Engineer: The target is a putative TetR-family transcriptional regulator from Leptospiraceae, with this sequence: MRKNTYHHGDLKNSIIKSCHKLLQKKGMTDFSLREVAHLSGVSHAAVYRHFQHKDEVLEILSAIGFDRLASLQKKVAKDKKNPDEYFVKLGLVYIQFALKNPNYYKLMFQTKREKESKDLKRSKLKSYAVLVHGCRFFLKAKKRKENHRSFALMSWSLVHGFSNLSLETNFPISEGKRLNQTQIELAETMLRFAT

The starting design is an 85-residue minibinder: SDDDEEALAEKLRKKVKAKLKKVKKLAAKSEKNGGDYEEEFDKVDEMIAVAEVEIDDDPDWLKEALEILKEAREALKKIEKAIKK

What is the site like?

Analyst: It is mostly helical. Target Leu125, Ala129 and Val130 form a nonpolar patch near His133 and Phe137, bordered by lysines and arginines. The binder faces it mainly with helices 2 and 3. All structures here are computed, and the effect of each binder change is likewise predicted rather than measured.

Engineer: The first trial combines p.Val53Met in helix 2 with p.Trp61Thr in helix 3. What happens?

Analyst: Predicted affinity falls sharply, and the variant has no reliable placement. Binder Val53 rests on target Ala129, Val130 and His133, while binder Trp61 covers target His133, Arg136, Phe137 and Lys140. Methionine may crowd the first spot and threonine underfill the second, but their effects cannot be separated.

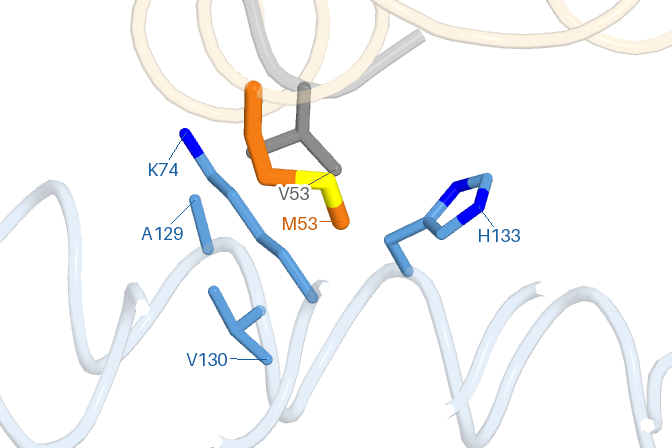
Binder p.Val53Met is shown with target Lys74, Ala129, Val130 and His133, with the old side chain gray, the new one orange and target residues blue. In every panel, a dashed line is a polar contact in that particular model; the text counts only contacts that most of the models share.

Engineer: What about p.Glu38Gln and p.Val50Asp in helix 2, with p.Trp61Asn?

Analyst: That ranks far lower, with no trustworthy pose. Glutamine removes the charge that pairs binder Glu38 with target Lys121, aspartate puts a charge where binder Val50 grazes target Ala129, and asparagine lacks tryptophan's broad ring. Any of these could contribute.

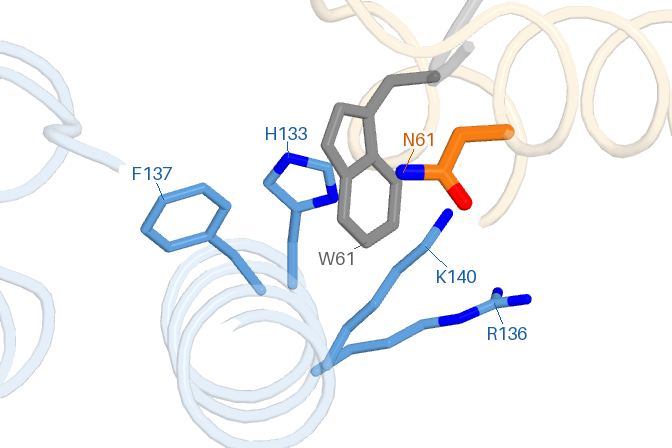
Binder p.Trp61Asn appears beside target His133, Arg136, Phe137 and Lys140.

Engineer: And p.Val50Asp with p.Glu31Gln, in a loop?

Analyst: The pair is predicted to be very harmful, leaving the binding geometry uncertain. Glutamine cannot keep binder Glu31's salt bridge to target Lys118. Since both trials with binder Asp50 fare badly, I suspect a cost for stripping water from a carboxylate beside the nonpolar patch.

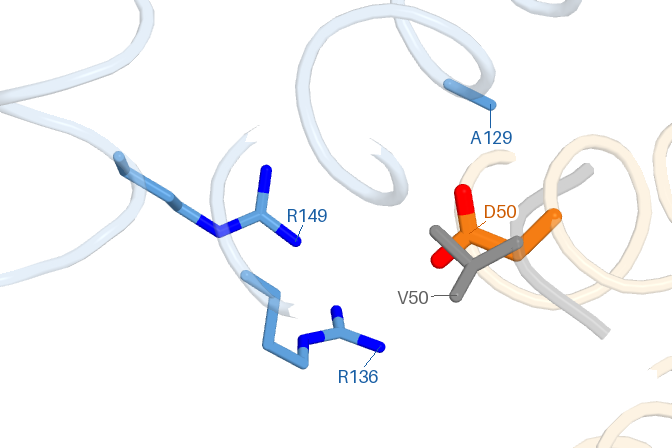
Binder p.Val50Asp is drawn with target Ala129, Arg136 and Arg149.

Engineer: How do p.Glu54Val and p.Asp57Ile, both in helix 2, fare?

Analyst: They are predicted to diminish binding greatly, and no convincing complex emerges. Binder Glu54 pairs with target Arg136, while binder Asp57 pairs with target Lys80 and hydrogen-bonds to target His133. Hydrocarbon side chains can make none of those bonds, which may explain the loss.

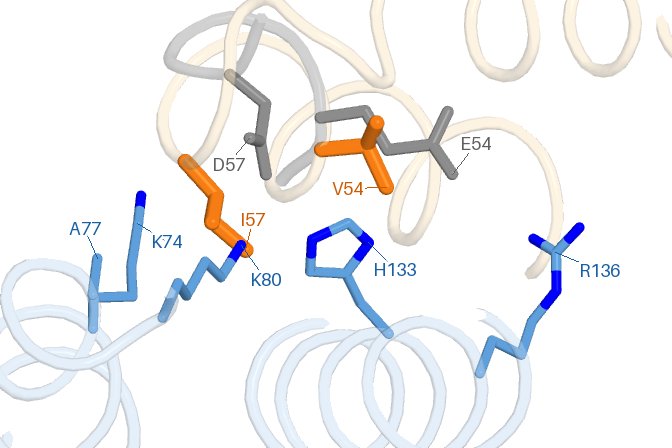
Binder p.Asp57Ile and p.Glu54Val are laid onto the earlier pose, with target Lys80, His133 and Arg136.

Engineer: What comes of p.Glu38Trp with p.Glu64Tyr, the latter in helix 3?

Analyst: Predicted affinity falls steeply, so the start remains the best design so far. The glutamates form salt bridges with target Lys121 and Arg136, respectively. Both replacements trade charge for bulk, but without a dependable pose the cause stays unclear.

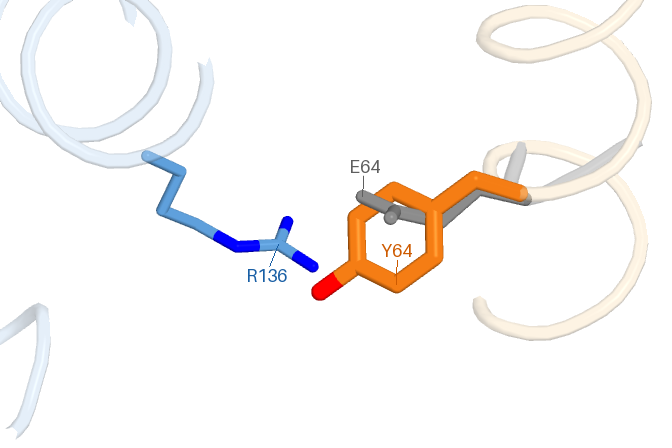
Binder p.Glu64Tyr is overlaid on the earlier pose beside target Arg136.

Engineer: Next come p.Glu46Leu, in helix 2, and p.Glu64Asp.

Analyst: The modelled interface improves, and both changes are carried forward. Binder position 46 gives up a salt bridge with target Arg149, and its leucine settles against target Leu125, Tyr128 and Ala129. Binder Asp64 keeps the bridge to target Arg136.

Elsewhere, binder Val50 now meets target Ala129 and Val132, and binder Glu54 hydrogen-bonds to target His133. Binder Glu31, Glu38 and Asp42 lose their bridges to target Lys118 or Lys121. Covering the nonpolar patch plausibly outweighs those losses, though neither change is tested alone.

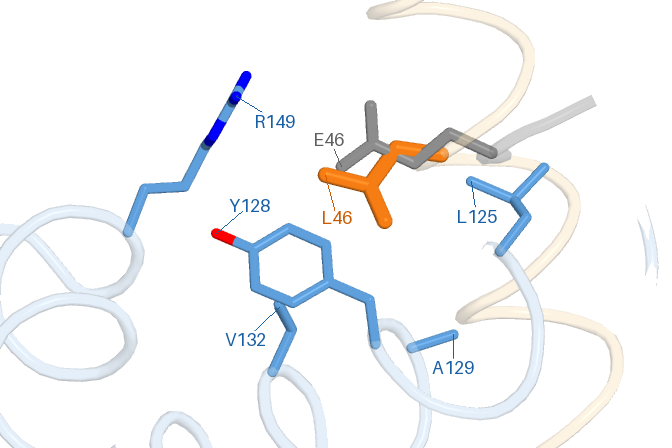
Binder p.Glu46Leu is shown among target Leu125, Tyr128, Ala129, Val132 and Arg149.

Engineer: On that design, what do p.Lys43Arg and p.Val53Lys in helix 2 do?

Analyst: The variant ranks much lower and cannot be placed with confidence. Binder Lys43 only brushes target Arg149, and arginine preserves its charge. The likelier problem is at binder position 53, where a long, charged chain replaces a compact valine against target Ala129, Val130 and His133.

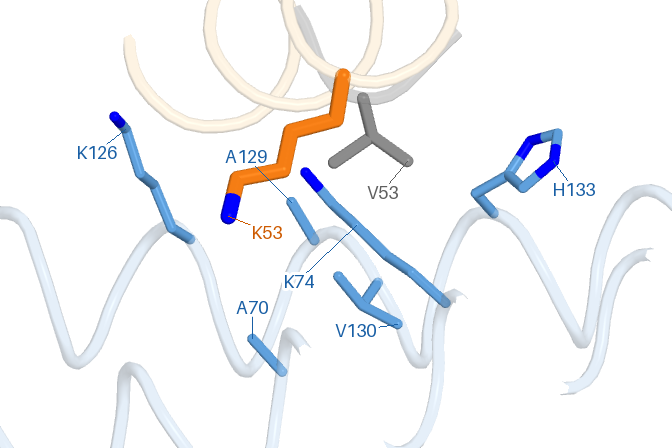
Binder p.Val53Lys is superimposed on the earlier pose near target Lys126, Ala129, Val130 and His133.

Engineer: What about p.Glu39Phe in helix 2 and p.Ile68Asp in helix 3?

Analyst: Predicted affinity rises, making this the best design so far. Binder Ile68 hardly reaches target Arg136, whereas aspartate bridges to both target Arg136 and Arg149. Binder position 39 has no lasting contact before or after, so the new charge pairing is the more visible explanation, though unproven.

Binder Asp57 also switches from target Lys80 to Lys78, and binder Asp64 adds packing against target Arg136 and a bridge to target Lys140. Binder Val53 leaves target Val130, and binder Glu54 loses its hydrogen bond to target His133.

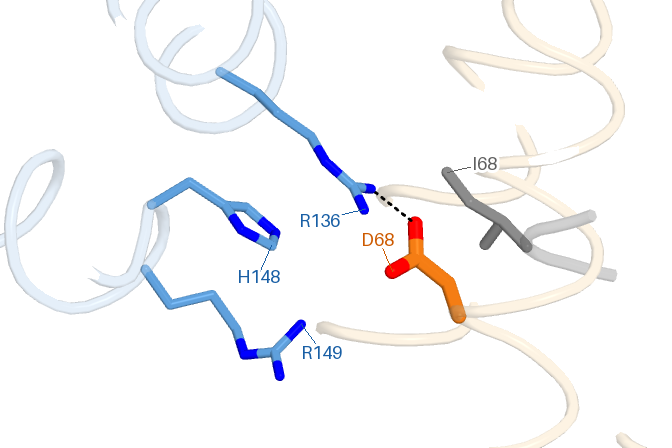
Binder p.Ile68Asp appears with target Arg136, His148 and Arg149.

Engineer: Then p.Glu5Leu and p.Glu10Lys in helix 1, together with p.Asp68Leu?

Analyst: These are predicted to boost binding, and all three are kept. Neither helix 1 position holds a steady target contact in either form. Binder Leu68 surrenders the salt bridges and lies against target Arg136, whose side chain offers a hydrocarbon stretch as well as a charge.

Binder Glu54 regains its hydrogen bond to target His133, binder Asp60 pairs with target Lys80, and binder Asp64 lets go of target Arg136. Apparently the binder does not need an acid at position 68, although the gain belongs to the whole set.

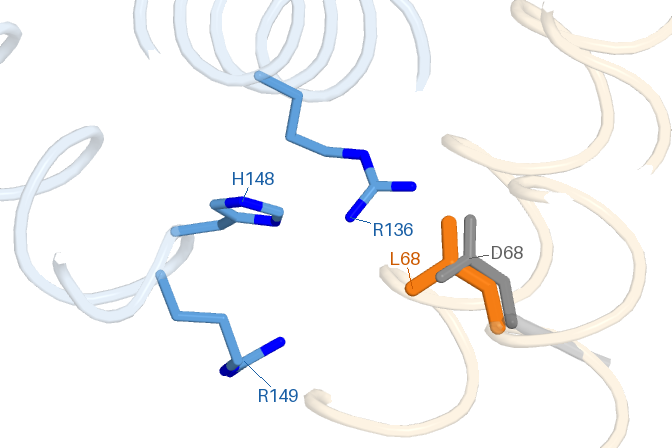
Binder p.Asp68Leu is drawn beside target Arg136, His148 and Arg149.

Engineer: How does p.Lys43Glu with p.Leu68Arg compare?

Analyst: It ranks far lower, with no credible pose. In the best design so far, binder Lys43 leans on target Arg149 and binder Leu68 on target Arg136. The new arginine may be repelled by this basic surface, though the glutamate could also matter.

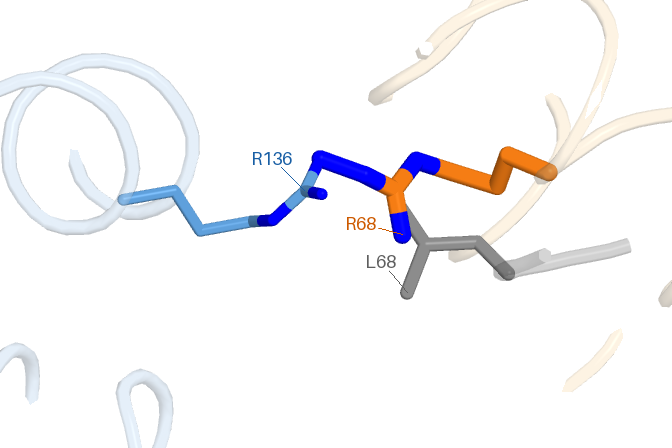
Binder p.Leu68Arg is shown next to target Arg136.

Engineer: And p.Asp57Trp, p.Asp64Tyr and p.Leu68Gln?

Analyst: Together they are predicted to be harmless, ranking about the same, and are not carried forward. Binder Trp57 exchanges polar bonds with target Lys78 and His133 for packing against target Gln73, Lys74, Ala77 and Val130. Binder Tyr64 trades the bridge to target Lys140 for contact with target Phe137, and binder Gln68 stays against target Arg136.

Further contacts form with target Lys74 and Lys80, but binder Val53 loses target Ala129 and His133, and binder Trp61 loses target Arg136. The gains at the edge seem to offset the losses at the centre.

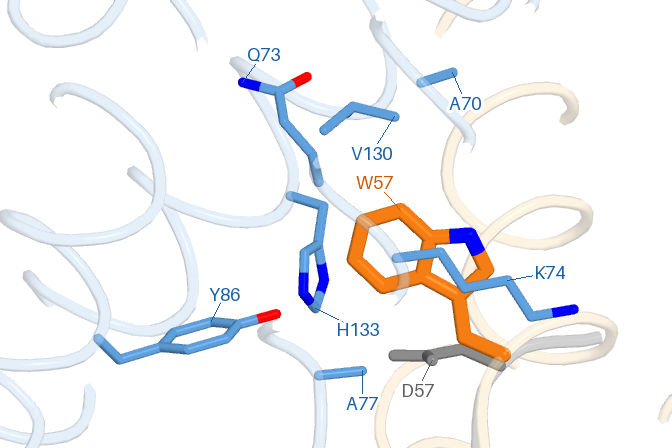
Binder p.Asp57Trp is shown with target Gln73, Lys74, Ala77, Val130 and His133, the old binder laid onto the new pose.

Engineer: What follows from p.Glu54His and p.Leu68Tyr?

Analyst: A large fall in predicted affinity, and an unresolved placement. Binder Glu54 hydrogen-bonds to and packs against target His133 while pairing with target Arg136. Histidine lacks the negative charge for that pairing, and tyrosine may fit poorly where leucine meets the same arginine.

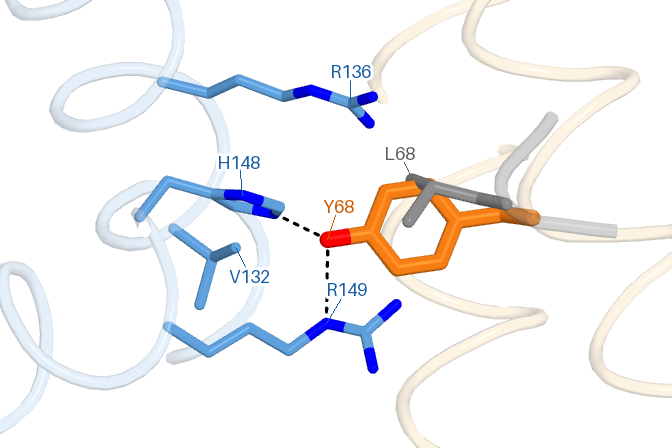
Binder p.Leu68Tyr appears among target Val132, Arg136, His148 and Arg149.

Engineer: What about p.Asp45Val, in helix 2, with p.Glu54Lys?

Analyst: They are predicted to be strongly harmful, and no reliable pose results. Binder Asp45 merely skims target Leu125. Charge reversal at binder position 54 is the stronger suspect, since it would turn attraction to target Arg136 into repulsion.

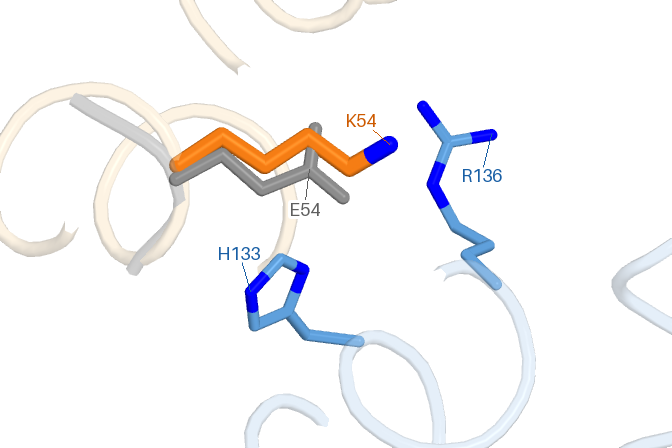
Binder p.Glu54Lys is laid onto the earlier pose beside target His133 and Arg136.

Engineer: And p.Leu46Glu with p.Trp61Leu?

Analyst: The modelled interface deteriorates badly. Binder Glu46 recovers the bridge to target Arg149 and still touches target Tyr128, but loses leucine's contacts with target Leu125, Ala129 and Val132. Binder Leu61 retains only target His133 from tryptophan's footprint.

Binder Asp64 gains a backbone hydrogen bond with target Arg136 and packing against target Lys140, while binder Asp60 loses target Lys80. The added contacts apparently cannot replace so much nonpolar packing.

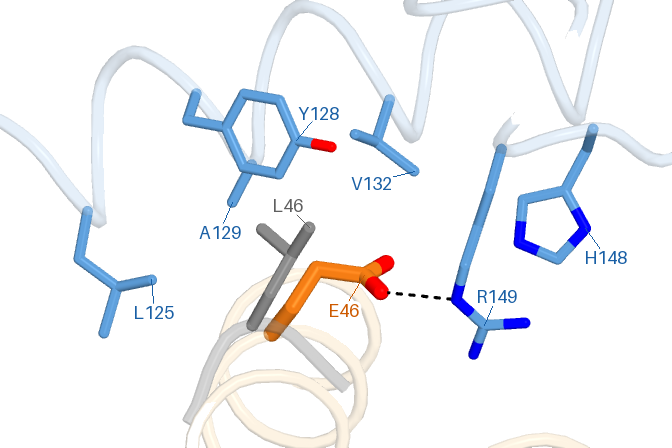
Binder p.Leu46Glu is drawn with target Leu125, Tyr128, Ala129, Val132 and Arg149.

Engineer: How do p.Leu46Asp and p.Val50Ile do?

Analyst: They rank much lower, without a well-defined complex. Binder Leu46 and Val50 share target Ala129 and Val132. Aspartate would bring charge onto that nonpolar surface, and isoleucine's extra carbon might crowd it.

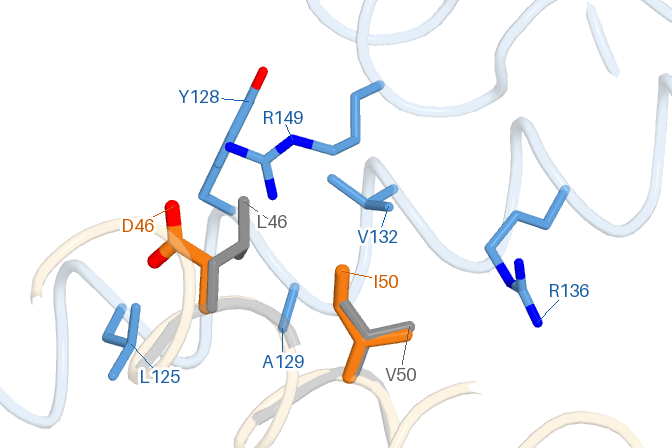
Binder p.Leu46Asp and p.Val50Ile are overlaid on the earlier pose with target Leu125, Tyr128, Ala129 and Val132.

Engineer: What of p.Lys43Leu, p.Val53Ser and, in helix 3, p.Asp60Glu?

Analyst: Predicted affinity falls heavily, and the binder sits differently. Its position 43 moves from target Arg149 to Ala129. Binder Ser53 keeps no stable contact where valine meets target Ala129 and His133, and binder Glu60 just grazes target Lys115 instead of pairing with target Lys80. Losing the valine may help unseat the binder.

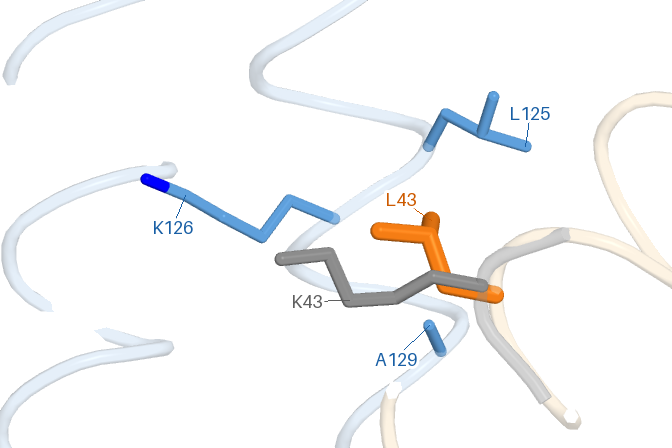
Binder p.Lys43Leu appears with target Leu125, Lys126 and Ala129, the old binder laid onto the new pose.

Engineer: And p.Leu46Tyr with p.Glu54Leu?

Analyst: That is predicted to diminish binding severely, with no dependable placement. Tyrosine may be too large for leucine's spot on the nonpolar patch, while binder Leu54 cannot form glutamate's polar bonds with target His133 and Arg136. Either could be responsible.

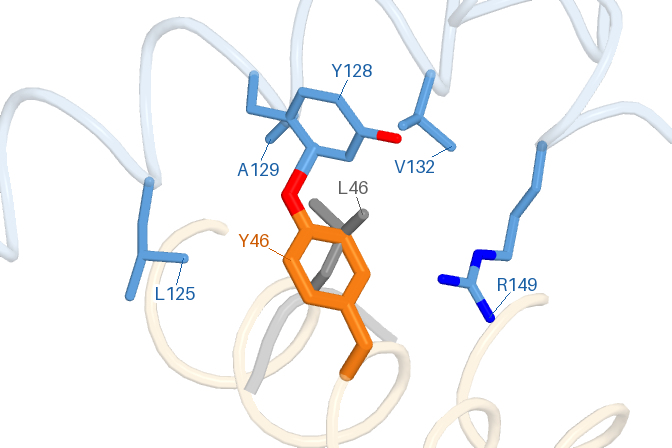
Binder p.Leu46Tyr is shown beside target Leu125, Tyr128, Ala129, Val132 and Arg149.

Engineer: Which design is best overall?

Analyst: The one from the ninth trial, which ranks far higher than the start and has a confidently predicted interface. Relative to the start, it carries p.Glu5Leu, p.Glu10Lys, p.Glu39Phe, p.Glu46Leu, p.Glu64Asp and p.Ile68Leu.

Its sequence is: SDDDLEALAKKLRKKVKAKLKKVKKLAAKSEKNGGDYEFEFDKVDLMIAVAEVEIDDDPDWLKDALELLKEAREALKKIEKAIKK

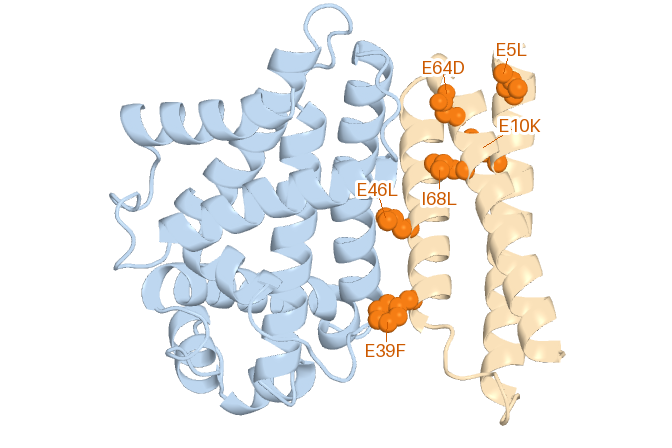
The whole final complex is shown with the target pale blue, the binder pale orange and side chains differing from the start as orange spheres.

Engineer: So what does this target want from a binder?

Analyst: The predictions favor small to medium nonpolar side chains along helix 2, with binder Leu46, Ala49, Val50 and Val53 covering target Leu125, Tyr128, Ala129, Val132 and His133. On helix 3 they favor a broad aromatic, binder Trp61, across target His133, Arg136, Phe137 and Lys140.

They also favor an acid at binder position 54, engaging target His133 and Arg136. Around the edge, binder Asp57, Asp60 and Asp64 pair with target Lys78, Lys80 and Lys140, respectively, although one combination tolerates aromatics at 57 and 64. Binder Lys43 rests on target Arg149, and binder position 68 accommodates leucine, aspartate or glutamine beside target Arg136.

Because every trial combines changes, advice on single positions is inference. With that limit, the predictions favor avoiding charge at binder positions 46, 50 and 53, a smaller residue at 61, arginine or tyrosine at 68, and loss of the acid at 54.